The binder covers a helical surface of its target, a DUF86 domain-containing protein from unclassified Acidobacteriota, where aromatic and aliphatic side chains lie beside a mixture of acidic and basic ones. The binder itself is a helical miniprotein of 66 residues.

Target sequence: MVADADIVRDRESHIRRYVGDLRDMAGISEAAFLENRERQYAVLHALQLAIEASVDIATHICAADNLGIPSSYAEAFDLLERAGIVDSTVATELRGMARFRNRIVHFYGEIDLRLVYGLLHNHLEDFDRYLAAIERYLSRKA

Starting binder: SEEKEAEAALSFLRELFFGIVGKSPADVTKESLEEYKRDAEKIAEKIDTPELHEFLAAIDAELAKQ

A model of the two together, with the target as the first chain:
């Protein structure tokens, strides 16, 4: 079975929208971010959705290419890396984001907001690299 | 936009609150509930949706248990 490009590209459009929202919200100093709870919540919302859409693409490809059934969000990216679909740098960063997303459950005192600020300013391009890798994968399957 | 950001914040805050109440009720404190309420009331200055009203009511219900 071949991965459904329409399904994948629908999820890619969601990632681009959420990453765009994150970039729009990044225009804030760390001090101001730490004092702006509404911005913090909106950033976490968009990050969570971008990560989930990234996992959706990964699990679809795992099923279509028979790469295994991931037991966690992080394993989905590991399977793509083992198959040569994403490189080790992208896979490492997305596994870290997947583990971060799994820890969002406890808001009070458990979310490291300085880490979130770092993700917002230093790691959004990891989503761009992921999308580029997925488009290369789709080209090989065409 | 200010409304779009407020709606995104509401969506996250609701998911966090209901997740904690359902899965980690021991972590629910009066202080945390009062903080959720202050945040929800700030959001309410910018948007007015059924989801917001349901959230405010749910917070008040949990406060009554404290």
């Amino acid at each position: 079975m071949v991965a459904d490009a329409d399904i994948v590209r629908d999820r890619e459009s969601h990632i681009r929208r959420y990453v765009g929202d994150l970039r729009d919200m990044a225009g804030i100093s760390e001090a101001a971010f730490l004092e702006n709870r509404e911005r913090q919540y909106a950033v976490l919302h968009a990050l969570q959705l971008a990560i989930e859409a990234s996992v959706d693409i990964a699990t679809h490809i795992c099923a279509a290419d028979n790469l295994g059934i991931p037991s966690s969000y992080a394993e989905a990216f590991d399977l793509l890396e083992r198959a040569g679909i994403v490189d080790s740098t992208v896979a490492t960063e997305l596994r870290g984001m997947a583990r971060f997303r799994n820890r969002i459950v406890h808001f009070y005192g458990e979310i490291d907001l300085r880490l979130v600020y770092g993700l917002l300013h230093n790691h959004l391009e990891d989503f761009d690299r992921y999308l580029a890798a997925i488009e290369r994968y789709l080209s090989r399957k065409a | 936009s200010e409304e779009k950001e407020a709606e995104a914040a509401l969506s996250f805050l609701r998911e966090l609150f209901f997740g904690i109440v359902g899965k980690s009720p021991a972590d629910v404190t009066k202080e945390s509930l009062e903080e959720y309420k202050r945040d929800a009331e700030k959001i309410a200055e910018k948007i007015d949706t059924p989801e917001l009203h349901e959230f405010l009511a749910a917070i008040d219900a949990e406060l009554a248990k404290q």

The binder's first helix supplies most of the starting interface, lying across target Tyr41, Ala42 and His45, while its second helix meets target Arg37, Glu38 and Tyr41. Each mutant is made from the baseline, the best design so far, and compared with it. All structures and effects on binding described here come from computation, not from measurement.

The swap p.Ala9Leu is predicted to be deleterious. Binder Ala9, in the first helix, rests its methyl group against target Glu38 and Tyr41. With leucine, the binder adopts a different pose, in which this position touches target Thr92 and Glu93. The original site probably lacks room for the larger side chain, and alanine stays.

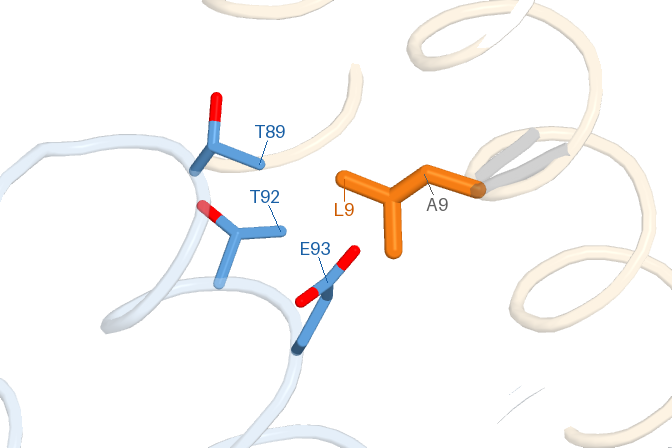
The p.Ala9Leu swap with the two binders superimposed, showing the old side chain in gray, the new one in orange, and target Thr89, Thr92 and Glu93 in blue. Only one of the repeated predictions is pictured each time, with dashes for its possible hydrogen bonds; the discussion ignores those that don't recur across predictions.

With p.Phe12Tyr, computed binding goes up. Binder Phe12, in the first helix, sits among target Tyr41, Leu44, His45 and Ile104. Tyrosine keeps these neighbours, adds target Tyr108 and forms a hydrogen bond to the backbone of Ile104. In this background, the hydroxyl seems to help by finding a polar partner without disturbing the ring's packing. This mutant becomes the baseline.

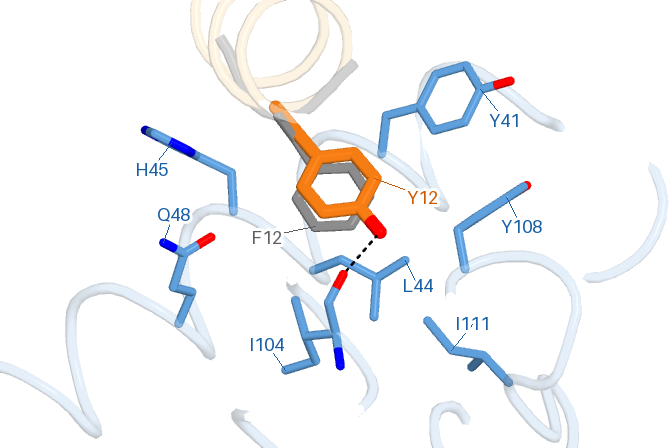
The p.Phe12Tyr swap among target Tyr41, Leu44, His45, Ile104 and Tyr108.

In the second helix, p.Glu35Trp is predicted to be strongly deleterious. Binder Glu35 lies against target Arg37 and forms a salt bridge with it. The mutant cannot be placed on the target with confidence, so its contacts are unknown. Tryptophan removes the charge, but its bulky indole may also be hard to accommodate here. The swap is discarded.

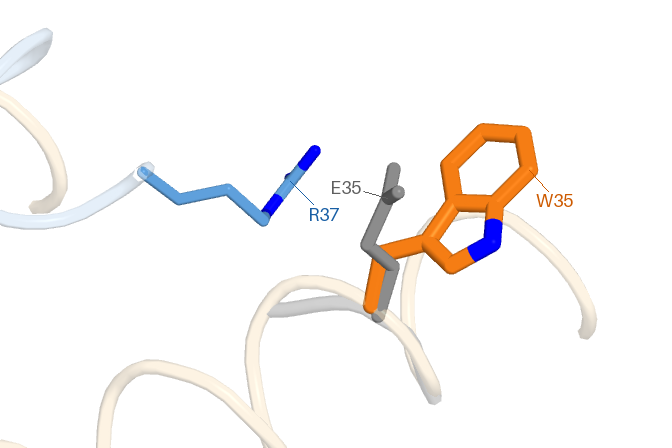
The p.Glu35Trp swap beside target Arg37, overlaid on the baseline pose.

The pair p.Ala8Val + p.Asp39Asn sends computed binding sharply down. In the baseline, binder Ala8 touches target Ala42 and His45, while Asp39, in the binder's second helix, makes a salt bridge to target Arg37 and a hydrogen bond to target Tyr41. No reliable arrangement emerges for the mutant. Asparagine cannot form the salt bridge, and β-branched valine is a poorer helix former than alanine. Either could be responsible, and neither is kept.

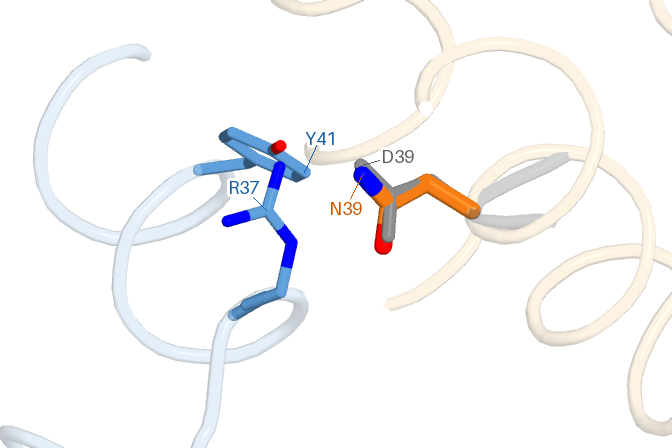
The p.Asp39Asn swap with target Arg37 and Tyr41, overlaid on the baseline pose.

A charge reversal, p.Glu5Lys, is predicted to be highly deleterious. Binder Glu5, early in the first helix, lies against target Met25 and forms a salt bridge with target Arg39, although it is also near the like-charged target Glu38. The mutant's placement is uncertain. Losing the attraction to Arg39 plausibly costs more than is gained by relieving repulsion from Glu38, and glutamate remains.

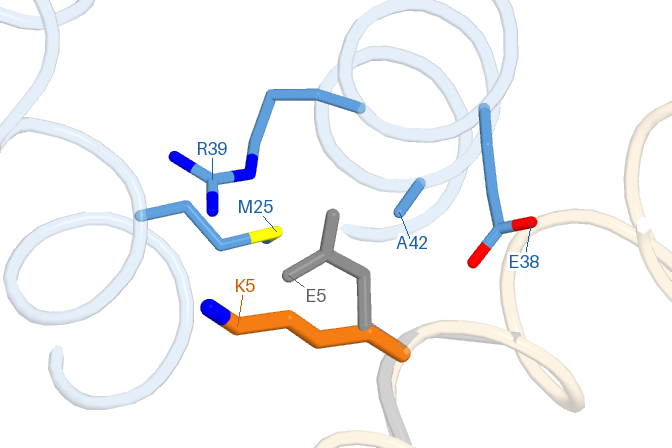
The p.Glu5Lys swap on the baseline pose, near target Met25, Glu38 and Arg39.

For p.Ala9Ile + p.Tyr12His, computed binding goes down steeply. Isoleucine adds bulk where binder Ala9 meets target Glu38 and Tyr41, and histidine offers a smaller, more polar ring where binder Tyr12 reaches target Ile104 and Tyr108. The modelled complex is too uncertain to show new contacts, and the two effects cannot be separated here. The baseline is unchanged.

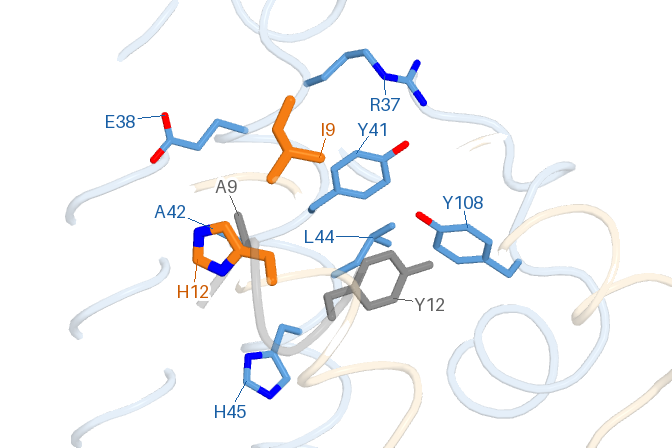
The p.Ala9Ile + p.Tyr12His swaps with target Glu38, Tyr41, Leu44, His45 and Tyr108.

The mutant p.Tyr12Phe + p.Ile43Lys is predicted to be strongly deleterious. It gives up the hydroxyl that bonds to the target's Ile104 backbone and puts a charge on binder position 43, in the second helix, where isoleucine only grazes target Glu38. No dependable pose results. The loss exceeds the earlier gain from tyrosine, which suggests that lysine contributes, though so slight a contact does not explain how. Both swaps are dropped.

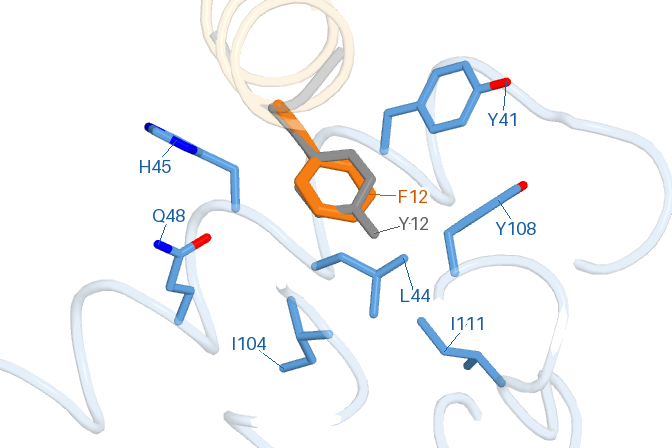
The p.Tyr12Phe swap on the baseline pose, with target Tyr41, His45, Ile104 and Tyr108.

The combination p.Lys23Arg + p.Glu35Gln is predicted to be beneficial. Binder Lys23, in the first helix, has no consistent target partner, and arginine merely brushes target His106. Binder Gln35 still lies against target Arg37 but loses the salt bridge, and a contact between binder Leu16 and target Tyr108 also disappears. These contacts do not explain the gain, and neither swap can be credited alone. The salt bridge at position 35 does appear dispensable, pointing to bulk as the likelier problem with tryptophan. Both swaps enter the baseline.

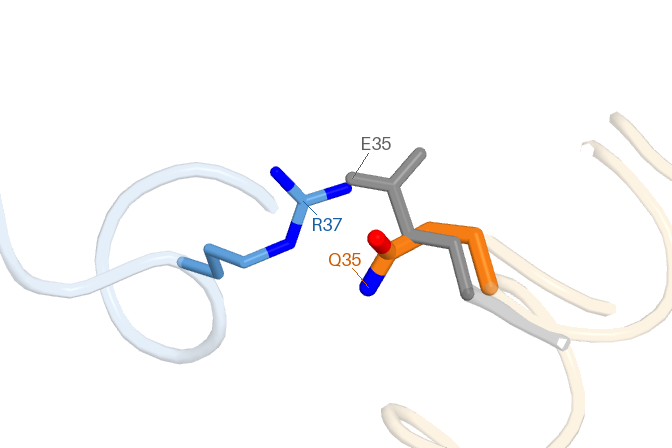
The p.Glu35Gln swap beside target Arg37.

The swap p.Ser11Leu is predicted to be neutral. Binder Ser11, in the first helix, touches target His45, and leucine does the same without finding another partner. The extra hydrocarbon apparently has little to add here, so the baseline keeps serine.

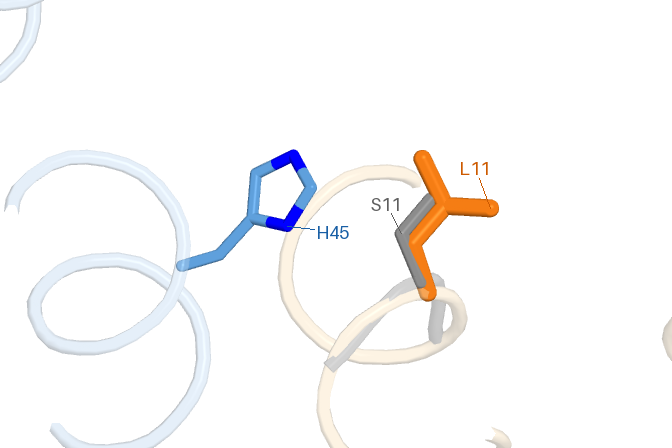
The p.Ser11Leu swap next to target His45.

Under p.Glu5Tyr + p.Asp39Met, computed binding goes down by a wide margin. The swaps remove the carboxylates that pair with target Arg39 and Arg37, respectively, and methionine is a poor substitute in the hydrogen bond to target Tyr41. The mutant has no well-defined position on the target. Loss of polar anchors from both helices is a plausible cause, though each swap's share is unknown. The baseline stands.

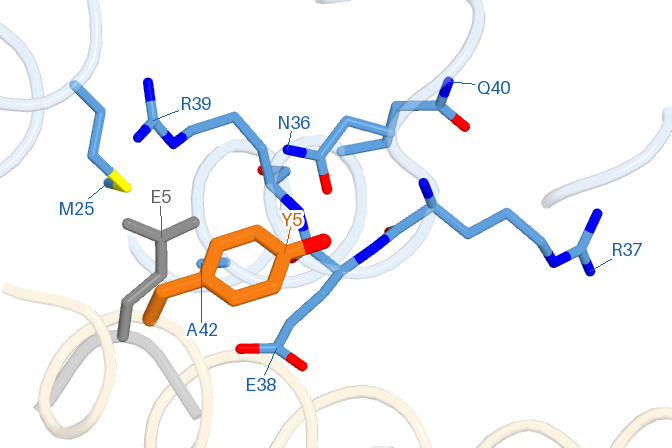
The p.Glu5Tyr swap overlaid on the baseline pose, near target Met25, Glu38 and Arg39.

The double mutant p.Lys4Arg + p.Glu5Lys is predicted to be highly deleterious. Binder Arg4 preserves the salt bridge that lysine makes to target Asp21, but also presses against the positive target Arg17. Binder Lys5 still touches target Met25 and pairs with target Asp24, yet its former partner, Arg39, is now a like-charged neighbour. Added contacts from binder Leu16 to target Tyr108 and binder Ile43 to target Glu38 do not compensate. Repulsion probably contributes, and neither swap is retained.

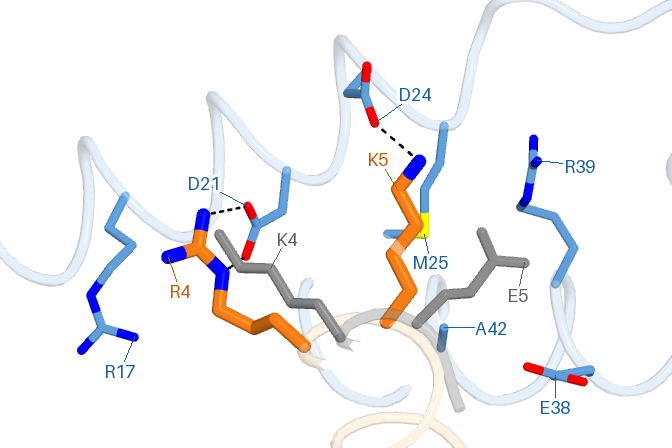
The p.Lys4Arg + p.Glu5Lys swaps with target Arg17, Asp21, Asp24, Met25 and Arg39.

With p.Ala9Lys, computed binding goes far down. Lysine might in principle pair with target Glu38, which binder Ala9 touches, but no trustworthy pose is found. As with leucine, a long side chain seems unable to fit where the helix approaches target Glu38 and Tyr41. Alanine is kept.

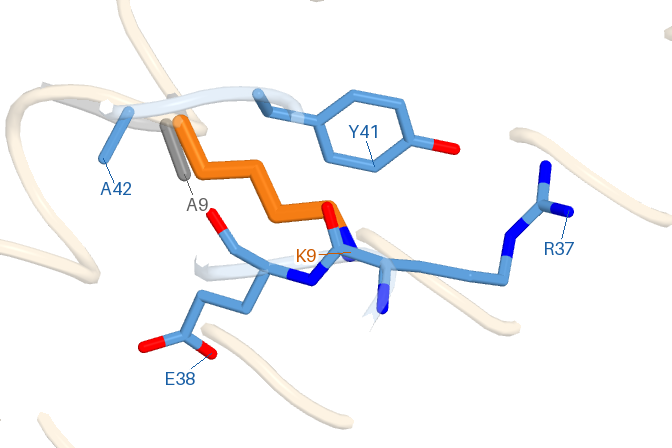
The p.Ala9Lys swap on the baseline pose, with target Arg37, Glu38, Tyr41 and Ala42.

Repeated on the baseline that now carries Arg23 and Gln35, p.Ala9Ile + p.Tyr12His is predicted to be strongly deleterious. This time the binder settles into an altered pose. Its Ile9 still meets target Glu38 and Tyr41, but its His12 touches target Tyr41 and Ala42, losing tyrosine's contacts with Leu44, His45 and Ile104 along with the backbone hydrogen bond. The ring appears displaced from its site, and either swap could cause this. Both are rejected.

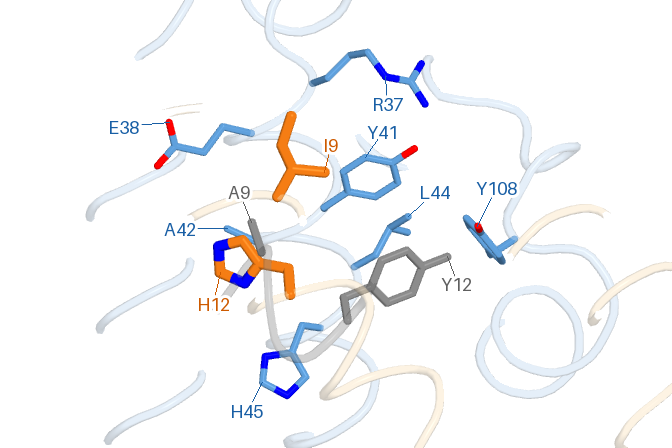
The p.Ala9Ile + p.Tyr12His swaps near target Glu38, Tyr41, Ala42 and His45.

Shortening a side chain with p.Glu5Ser drives computed binding sharply down. Binder Ser5 only skims target Glu38 and Ala42, giving up glutamate's packing against target Met25 and its salt bridge to target Arg39, although binder Leu16 regains target Tyr108. Serine introduces no positive charge, so losing glutamate's own interactions seems enough to do harm. The baseline retains Glu5.

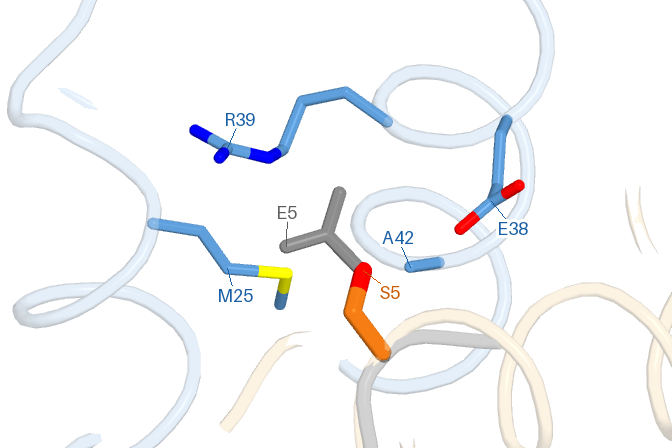
The p.Glu5Ser swap with target Met25, Glu38, Arg39 and Ala42.

On its own, p.Ala9Ile is predicted to be highly deleterious. Alanine's fit against target Glu38 and Tyr41 gives way to a complex that cannot be modelled reliably, again suggesting a size limit, and the swap is not kept. Isoleucine is thus sufficient for a large loss, so the double mutants containing it say little about histidine at binder position 12.

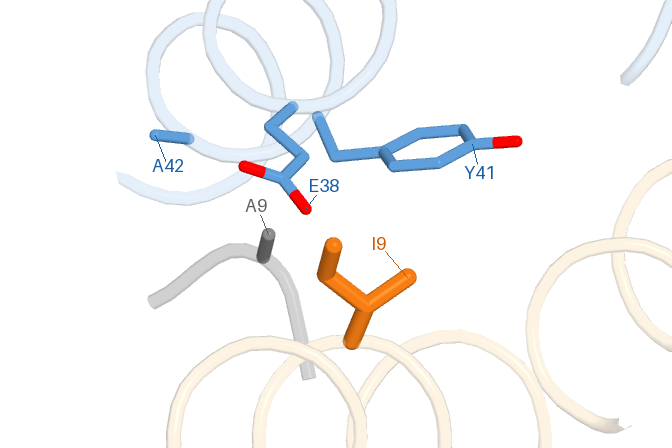
The p.Ala9Ile swap beside target Glu38, Tyr41 and Ala42.

At the adjacent position, p.Ala8Leu makes computed binding go up. Binder Ala8 touches target Ala42 and His45, whereas leucine keeps Ala42 and exchanges His45 for target Asp21. Binder Leu16 also recovers its contact with target Tyr108. Leucine favours helices and probably fills space that a methyl group leaves open, extending toward another target helix. Neighbouring alanines can therefore differ greatly in what they tolerate. Leu8 joins the baseline.

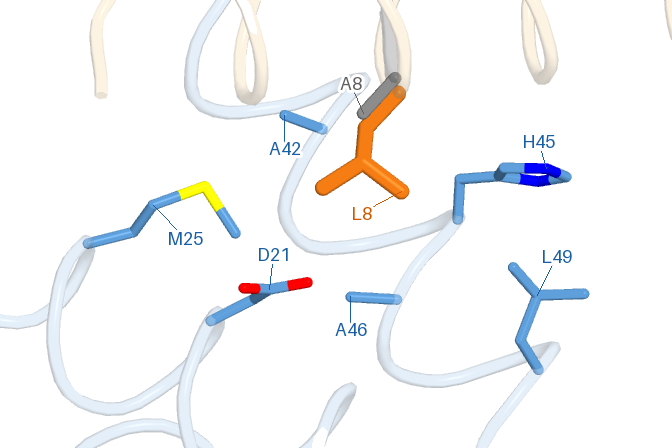
The p.Ala8Leu swap among target Asp21, Met25, Ala42, His45, Ala46 and Leu49.

The reversion p.Tyr12Phe is predicted to be neutral. Phenylalanine loses the backbone hydrogen bond but keeps all of tyrosine's packing partners, target Tyr41, Leu44, His45, Ile104 and Tyr108. Unlike the phenylalanine of the starting design, it reaches Tyr108. The earlier gain may therefore owe more to packing than to the hydrogen bond, or the hydroxyl's value may depend on the rest of the binder. Tyrosine stays in the baseline.

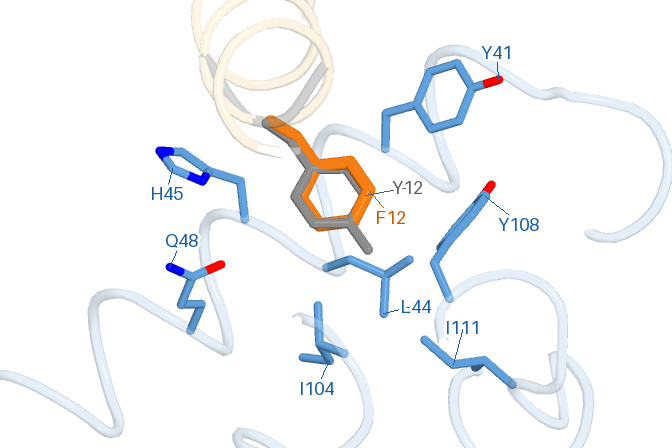
The p.Tyr12Phe swap among target Tyr41, Leu44, His45, Ile104 and Tyr108.

With p.Asp39Val, computed binding goes down steeply. Binder Asp39 engages target Arg37 through a salt bridge and target Tyr41 through a hydrogen bond. Valine can make neither, and the binder shifts to a pose in which Val39 lies against target Tyr41 and Tyr108. The carboxylate probably helps hold the second helix in position, and it is retained.

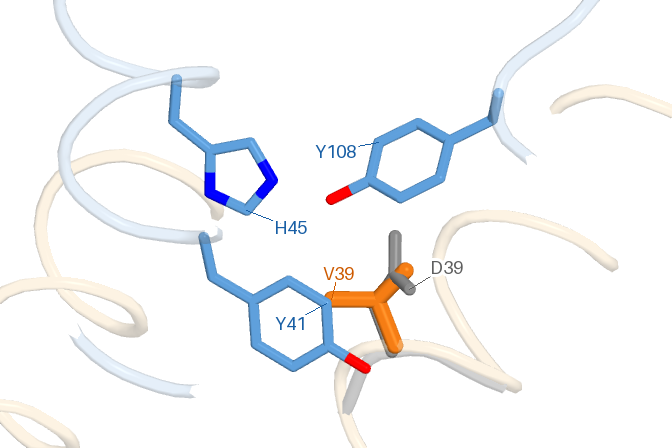
The p.Asp39Val swap with the two binders superimposed, near target Tyr41, His45 and Tyr108.

The best design overall carries p.Ala8Leu + p.Phe12Tyr + p.Lys23Arg + p.Glu35Gln. Its predicted binding is far better than that of the starting binder, and its interface is modelled with confidence.

Final binder: SEEKEAELALSYLRELFFGIVGRSPADVTKESLEQYKRDAEKIAEKIDTPELHEFLAAIDAELAKQ

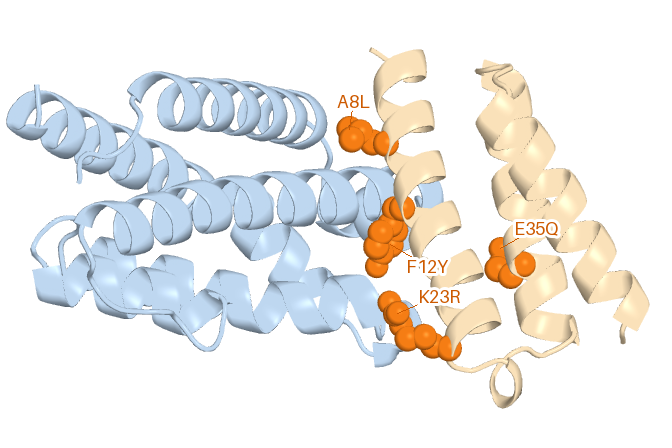
The final complex, with the target in pale blue, the binder in pale orange and the side chains that differ from the start as orange spheres.

Against this target, the predictions favour a first helix with closely matched side-chain sizes. Binder position 12 suits tyrosine or phenylalanine, whose ring lies among target Tyr41, Leu44, His45, Ile104 and Tyr108; the hydroxyl is optional in the final background. Position 9 calls for a residue as small as alanine against target Glu38 and Tyr41, whereas position 8 benefits from a leucine reaching target Asp21 and Ala42.

Around this core, the predictions favour acidic anchors, with binder Glu5 facing target Arg39 and binder Asp39 facing target Arg37 and Tyr41. Binder Lys4, Glu15 and Lys46 add polar contacts to target Asp21, Gln48 and Glu38, respectively, although no mutant isolates their value. Binder position 11 accepts serine or leucine, and position 35 accepts glutamine, at least alongside Arg23. The changes to avoid are enlarging position 9, placing tryptophan at position 35, and removing the negative charge at position 5 or 39.